Editing a nanobody against a Salmonella cytoplasmic protein

The target is a cytoplasmic protein from Salmonella, possibly a single domain of it: MLTNVKEIKAIDFFTTGISMVNDKDTAVLISELMLRFGKEVDESVAVVQSRCDEDEFKVYREAVGFIMDEMLIKIMNPLYEKHPEIKPKGLK

The starting nanobody, numbered sequentially along its chain, is: QVQLVESGGGLVQAGGSLRLSCAASGSKYFLREMGWYRQAPGKQRELVAAITIFGKIYYADSVKGRFTLSRDNAKNTVYLQMNSLKPEDTAVYYCNVIQGQEYWGQGTQVTVSS

Predicted complex (target, then binder):
């Protein structure tokens, strides 16, 4: 058992056979959560763009970018690899 | 690993229109962002328009109302419809795609004559 949670990575899950959320109904709930969170975080970047100066917008957009990369790489991509049928097709 | 195929640049008179296309291939995973940047001679590369995986579109103020970004998710392709073109839109336009790291196209020249 790993004693440091920060050392558990998406690659380790695939290597050990541990998959991201086997239960399909639970995977649907997590997918919906990730999509809502992503949409709301995107909307917050637009608020910063409209109300703050360009340098603040660039810094905030970059910070959000790192957060979204982690969501995609560590949760959404493994989730949809396991459950390709729930993968969104028409992102707006 | 991600490969980008850009098309649609060229020479056009002021007031005219062009449509740029960028198709991304070589990835089975979602692309966090796709879009267009441009660089005029002697200037820094600037964002023109980008669309995130969640559907939010960002435009540079200088192109709002004249340029429209759209995405065909089935083809992993973005289109930039450029209307009411001005000489100051003259630049090399680069497709940009983000999937963890950034990927850039070779660029396509857009030249708007007066």
């Amino acid at each position: 058992m790993l004693t440091n949670v920060k050392e558990i990575k998406a690659i380790d899950f695939f290597t050990t056979g541990i998959s991201m959320v086997n239960d399909k109904d639970t995977a649907v709930l997590i997918s919906e959560l990730m999509l809502r969170f992503g949409k709301e975080v995107d909307e917050s970047v637009a608020v910063v763009q409209s109300r703050c100066d360009e340098d603040e917008f660039k810094v905030y957009r970059e910070a959000v970018g790192f957060i979204m990369d982690e969501m995609l790489i560590k949760i959404m991509n493994p989730l949809y690899e396991k459950h390709p049928e729930i993968k969104p097709k028409g992102l707006k | 690993q991600v490969q980008l195929v850009e098309s649609g640049g060229g020479l056009v008179q002021a007031g005219g229109s062009l449509r740029l296309s960028c198709a991304a291939s070589g990835s089975k995973y979602f692309l966090r962002e796709m879009g267009w940047y441009r660089q005029a001679p002697g200037k820094q590369r600037e964002l023109v328009a980008a669309i995130t995986i969640f559907g939010k579109i960002y435009y540079a103020d200088s192109v709002k109302g004249r340029f429209t970004l759209s995405r065909d998710n089935a083809k992993n392709t973005v289109y930039l419809q450029m209307n009411s073109l001005k000489p100051e839109d003259t630049a090399v336009y680069y497709c940009n795609v983000i999937q963890g790291q950034e990927y850039w196209g070779q660029g396509t020249q857009v030249t708007v004559s007066s």

None of these binders has been made or tested, and all structures and outcomes are computed predictions.

Does Phe30Asp help or harm the nanobody's binding? It is predicted to harm it badly. In the incumbent, the best design so far, this CDR1 phenylalanine rests against the target's Leu72, Tyr80 and Lys87. With aspartate, no reliable complex emerges. A small charged group is probably a poor substitute for a ring on this largely nonpolar surface, even with a lysine nearby.

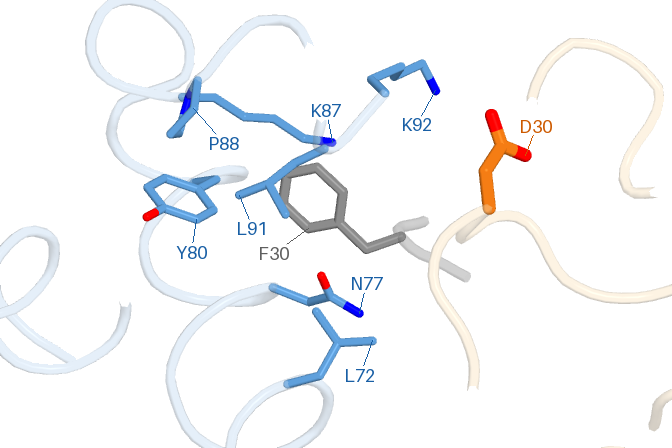
Phe30Asp beside the target's Leu72, Tyr80 and Lys87, with the old side chain gray, the new one orange and target residues blue. In every panel, a dashed line is a polar contact in that particular model; the discussion ignores those that don't recur across predictions.

Can I order Tyr58Phe without worrying about losing binding? Yes, predicted binding holds about steady. This CDR2 residue loses its hydrogen bond to the backbone of the target's Asp42, but keeps touching Val45 and Ala46 and adds Phe57.

Elsewhere, the binder's Leu47 and Ile98 pick up contacts, its Phe30 and Arg32 shed some, and its Glu46 comes near the like-charged Glu54 of the target. Gains and losses may cancel, and the starting design remains the incumbent.

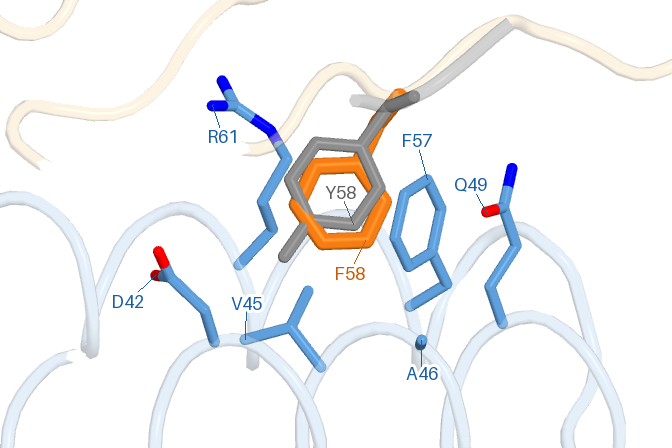
Tyr58Phe with the target's Asp42, Val45, Ala46 and Phe57.

Does Leu31Pro compromise binding? Yes, severely, according to the prediction. Leu31 in CDR1 has no lasting contact with the target, yet the proline variant cannot be placed with confidence, so lost contacts at this position do not explain it. Proline restricts the backbone and may distort the loop that presents the binder's Phe30 and Arg32.

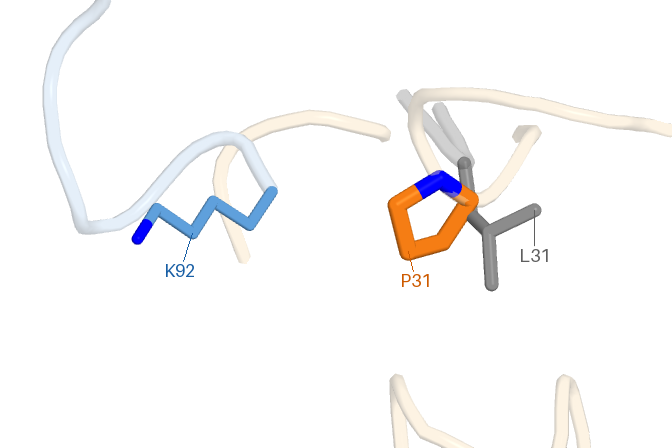
Leu31Pro near the target's Lys92.

Does the Arg32His variant gain or lose affinity? It loses a great deal of predicted affinity. Arg32 in CDR1 lies along the target's Gly65, Met68, Asp69 and Leu72 and forms a salt bridge with Asp69. The histidine variant finds no convincing binding mode. Being shorter and mostly uncharged, histidine probably replaces neither the reach nor the charge.

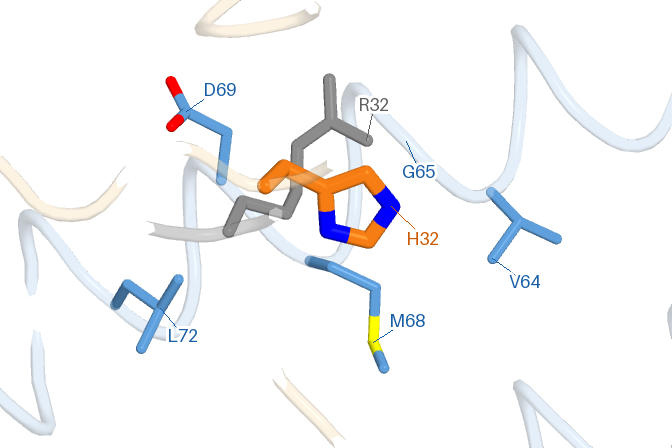
Arg32His with the target's Gly65, Met68, Asp69 and Leu72.

Is Tyr29Leu likely to strengthen binding? No, it is predicted to weaken it sharply. Tyr29 in CDR1 leans on the target's Asn77, and with leucine the position of the whole binder becomes uncertain. That is a large effect for so modest a contact. A shorter, branched side chain may suit this polar spot or the loop's shape poorly.

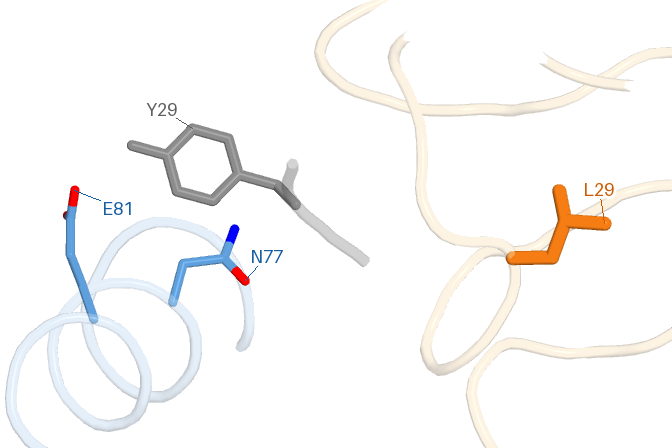
Tyr29Leu, laid onto the incumbent's pose, with the target's Asn77 and Glu81.

Does Tyr59Gly sacrifice binding strength? Yes, predicted strength falls. Tyr59 in CDR2 only grazes the target's Gln49. Glycine makes a backbone hydrogen bond to that residue, but the binder's Ile53 loses its contact with the target's Leu72. Trading a large side chain for flexible glycine may loosen CDR2 by more than the new bond repays.

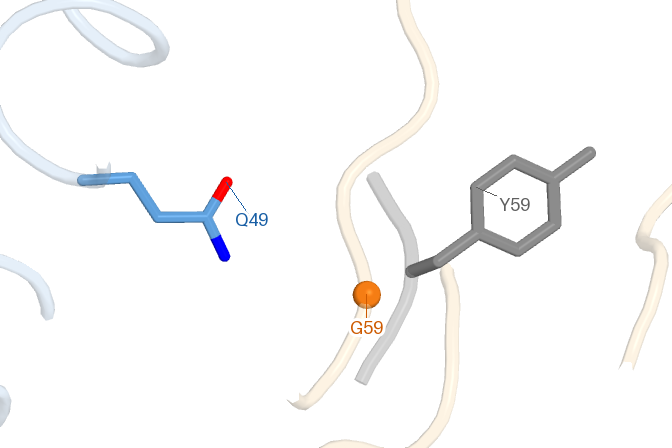
Tyr59Gly beside the target's Gln49.

Does Thr52Ile help or harm? The predicted harm is large. Thr52 in CDR2 sits against the target's Asp42 and hydrogen-bonds to it, whereas the isoleucine variant yields no dependable complex. Isoleucine is bulkier and has no hydroxyl, so it probably crowds the acidic group while depriving it of a partner.

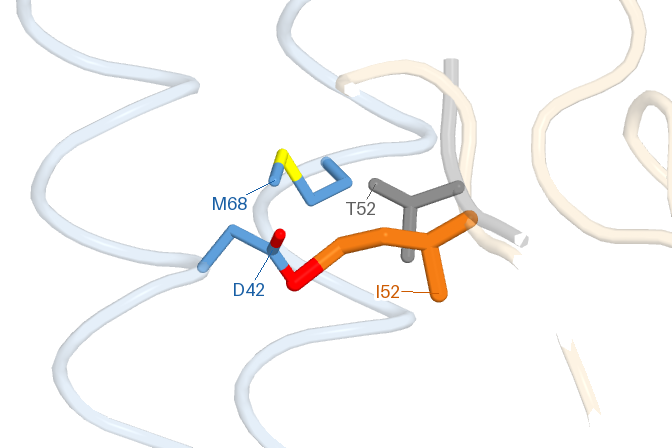
Thr52Ile with the target's Asp42 and Met68.

Could I order Tyr58Ala without risking binding? No, binding is expected to drop steeply. Alanine removes both the hydroxyl that bonds to the target's Asp42 backbone and the ring that covers Val45 and Ala46, and no credible complex remains. Since phenylalanine is tolerated here, the ring is probably the loss that matters.

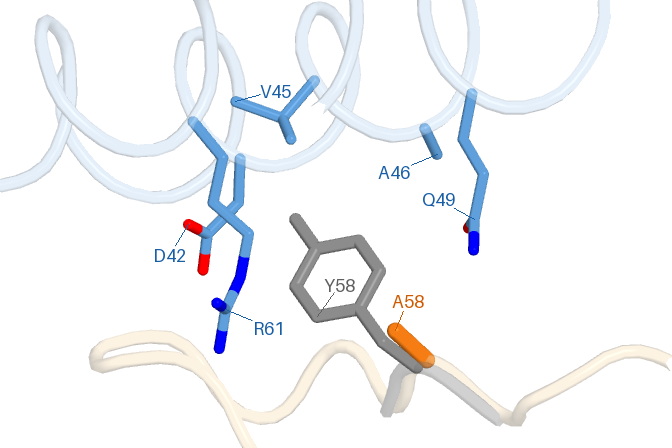
Tyr58Ala, laid onto the incumbent's pose, with the target's Asp42, Val45 and Ala46.

Is binding compromised by Phe54Lys? Yes, predicted binding suffers heavily. Phe54 in CDR2 nestles among the target's Leu35, Gly38, Asp42, Met68 and Met76, and the lysine variant has no trustworthy placement. This mostly hydrophobic site would likely bury lysine's charge at a cost that the nearby Asp42 cannot offset.

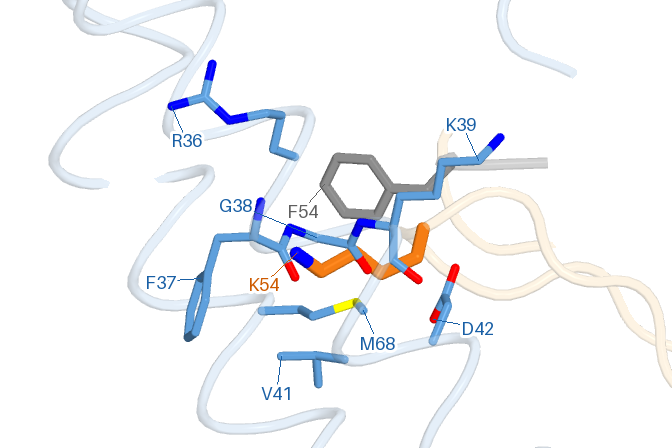
Phe54Lys, laid onto the incumbent's pose, with the target's Gly38, Lys39, Asp42 and Met68.

Does the Ile98Ala variant gain or lose affinity? It gains predicted affinity and becomes the incumbent. Neither isoleucine nor alanine at this CDR3 position keeps steady contact with the target, so the effect appears indirect. The binder's Gly100 gains a backbone hydrogen bond to the target's Asp69, and framework residue Leu47 now meets the target's Phe57. A smaller side chain may let CDR3 and the adjoining framework settle closer.

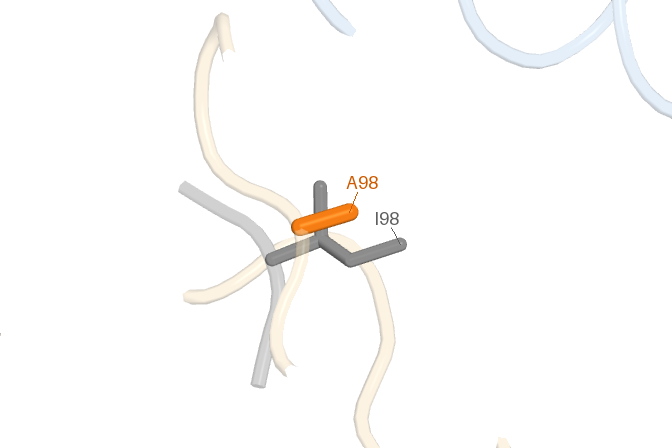
Ile98Ala, with no target residue close enough to be drawn.

Is Tyr58Phe likely to strengthen binding now that Ala98 is in place? Yes, it is predicted to, and the double variant Tyr58Phe/Ile98Ala becomes the incumbent. Both rings lie against the target's Val45, Ala46 and Phe57, and phenylalanine merely gives up the hydrogen bond to the Asp42 backbone.

A plain ring may suit this nonpolar patch better, though the contacts do not show why that pays only now. An edit that is neutral in one design can be useful in another.

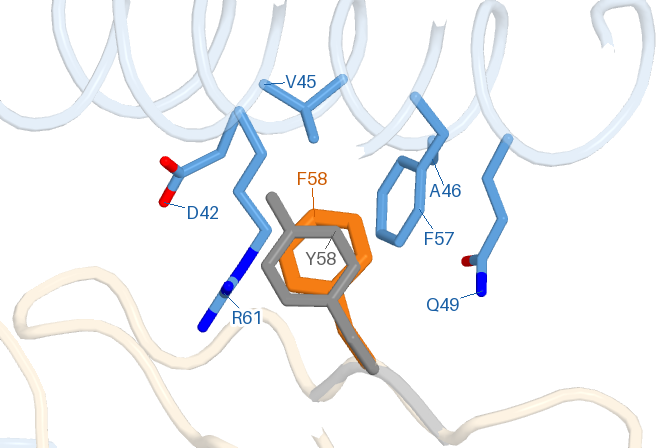
Tyr58Phe in the Ala98 design, with the target's Asp42, Val45, Ala46 and Phe57.

Does Ile57Thr sacrifice binding strength? No, predicted strength is preserved, without a clear gain, so the incumbent stays. Although this CDR2 position lies between two contacting residues, neither side chain engages the target steadily. That probably explains why a more polar residue makes so little difference.

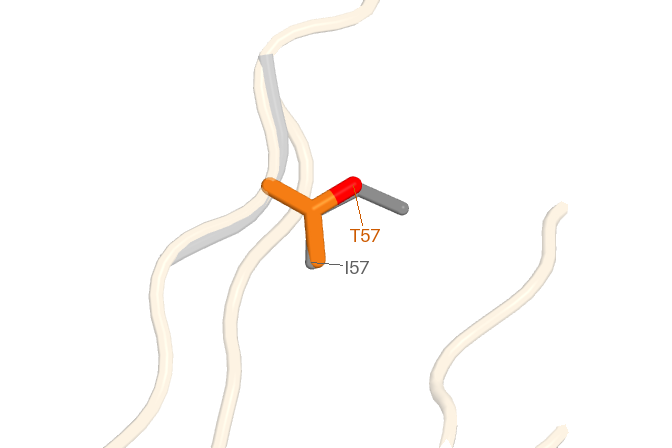
Ile57Thr, with no target residue near enough to be shown.

Does Tyr29Arg help or harm? Neither, really, in the prediction, and it is not kept. Tyrosine's contact with the target's Asn77 gives way to glancing contacts with Ile73, Asn77 and Lys92. An aromatic ring is evidently not essential in this design. Arginine's length may supply something leucine lacks, although leucine was tried in the starting design and the comparison is imperfect.

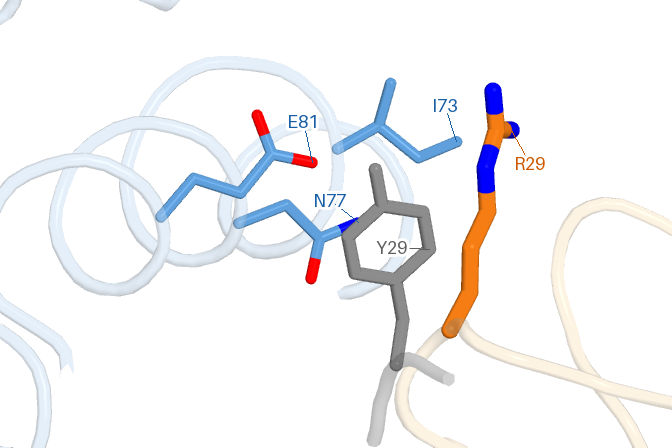
Tyr29Arg with the target's Ile73, Asn77 and Glu81.

Can I order Phe58Asp without worrying about binding? No, a large drop is predicted. The ring that covers the target's Val45, Ala46 and Phe57 disappears, and the variant cannot be docked reliably. Aspartate brings a negative charge to a hydrophobic patch near the target's Asp42. Together with the alanine result, this suggests the position needs a broad nonpolar face.

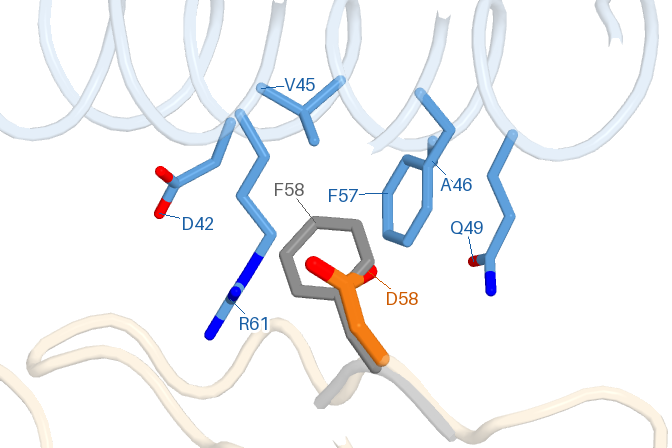
Phe58Asp, laid onto the incumbent's pose, with the target's Asp42, Val45, Ala46 and Phe57.

Does Glu33Leu compromise binding? Yes, the predicted loss is large. Glu33 in CDR1 forms a salt bridge with the target's Arg61, while leucine makes no lasting contact with the target. The arginine loses its opposite charge and gets nothing in return, which suggests this pairing is one of the anchors of the interface.

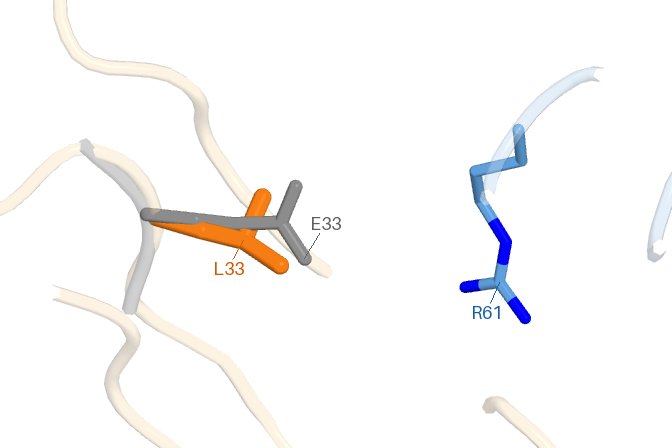
Glu33Leu facing the target's Arg61.

Does the Lys56Trp variant gain or lose affinity? It loses predicted affinity. In the incumbent, Lys56 of CDR2 lies against the target's Asp42 and Glu43 and forms a salt bridge with Glu43. Tryptophan still touches both, and adds Ala46 and a hydrogen bond to the Lys39 backbone, but it cannot make the salt bridge.

The binder's Phe54 also shifts, meeting the target's Met68 and Leu91 and leaving Met76. On this acidic stretch, a positive charge seems worth more than extra surface.

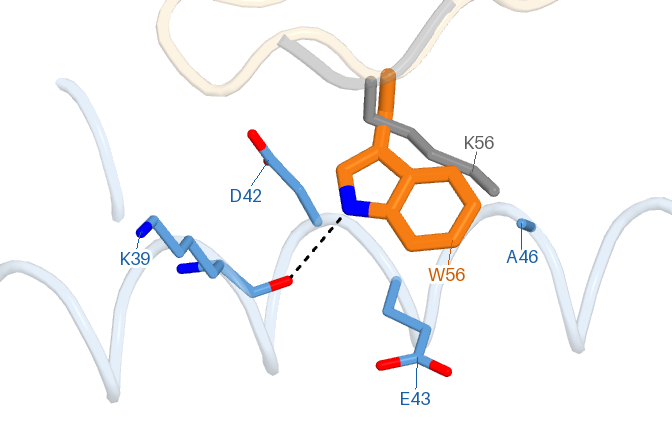
Lys56Trp with the target's Lys39, Asp42, Glu43 and Ala46.

Is Tyr29Phe likely to strengthen binding? No, it is predicted to be neutral, and the incumbent keeps its tyrosine. Phenylalanine still rests on the target's Asn77 and also touches Glu81. The hydroxyl thus appears dispensable, and three large side chains serve about equally well at this position.

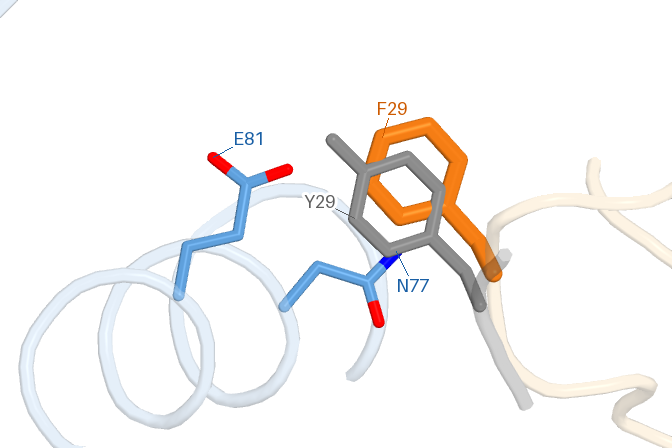
Tyr29Phe beside the target's Asn77 and Glu81.

Does Arg32Met sacrifice binding strength? Yes, much of the predicted strength goes. In the incumbent, Arg32 runs along the target's Gly65, Met68, Asp69 and Leu72, with a salt bridge to Asp69 and a hydrogen bond to the Gly65 backbone. Methionine holds none of these contacts steadily.

The binder's Phe54 gains a contact with the target's Met68, while its Lys56 no longer lies against Glu43. With histidine also doing poorly, arginine's charged, hydrogen-bonding tip is probably what secures the side chain.

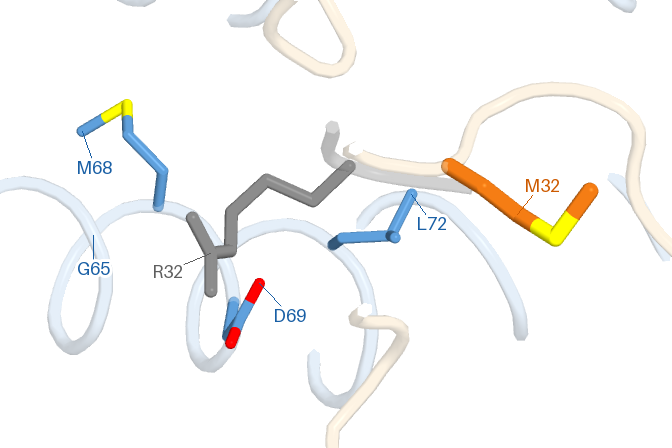
Arg32Met with the target's Gly65, Met68, Asp69 and Leu72.

Does Phe30Tyr help or harm? Neither, as predicted binding stays about level, and the edit is not kept. Phe30 now sits against the target's Tyr80, Lys87 and Leu91, and tyrosine retains all three while adding Lys92. Unlike aspartate, it preserves the ring, which seems to be what this site needs.

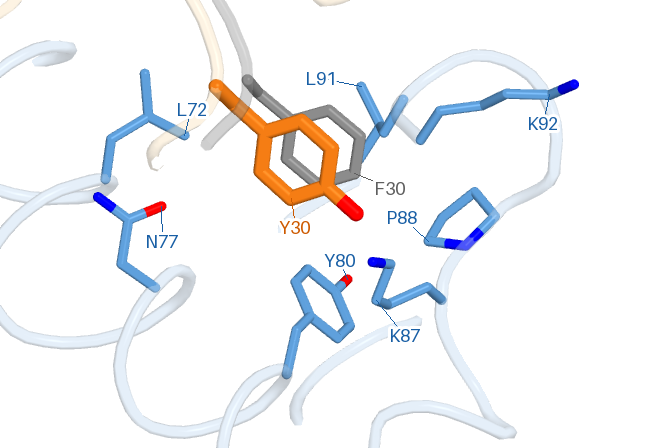
Phe30Tyr with the target's Tyr80, Lys87, Leu91 and Lys92.

The best design overall is Tyr58Phe/Ile98Ala, which has a confidently modelled interface and is predicted to bind far better than the starting nanobody.

Its sequence is: QVQLVESGGGLVQAGGSLRLSCAASGSKYFLREMGWYRQAPGKQRELVAAITIFGKIFYADSVKGRFTLSRDNAKNTVYLQMNSLKPEDTAVYYCNVAQGQEYWGQGTQVTVSS

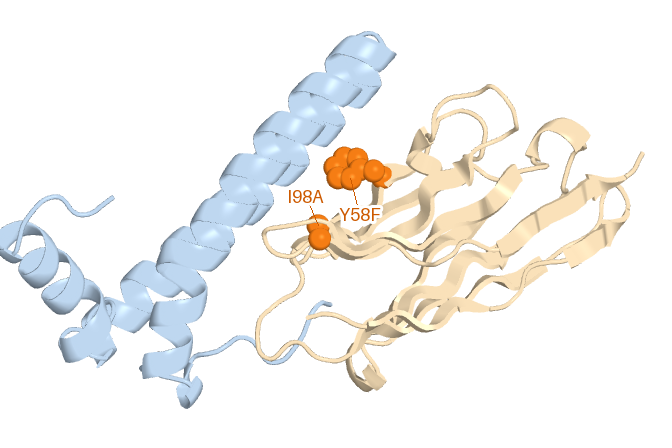
The final complex, with the target pale blue, the binder pale orange and the side chains that differ from the start as orange spheres.

What does this target want from a binder? The predictions favor aromatic rings at three binder positions. Phenylalanine or tyrosine at 30 covers the target's Tyr80, Lys87 and Leu91. Phenylalanine at 54 fits among the target's Leu35, Gly38, Lys39, Met71 and Met76, and phenylalanine at 58 covers its Val45, Ala46 and Phe57.

They also favor matched polar partners: the binder's Arg32 for the target's Asp69, Glu33 for Arg61, Thr52 for Asp42 and Lys56 for Glu43. Small alanine is preferred to isoleucine at binder position 98, apparently for the contacts it allows elsewhere. Position 29 accepts tyrosine, phenylalanine or arginine, and position 57 accepts isoleucine or threonine.

The predictions argue against putting charges in place of the three rings, shrinking residue 58, or trading the polar partners for hydrophobic side chains. They also disfavor histidine at 32, leucine at 29, proline at 31 and glycine at 59. The last two suggest that even residues with little contact can matter by holding the loops in shape.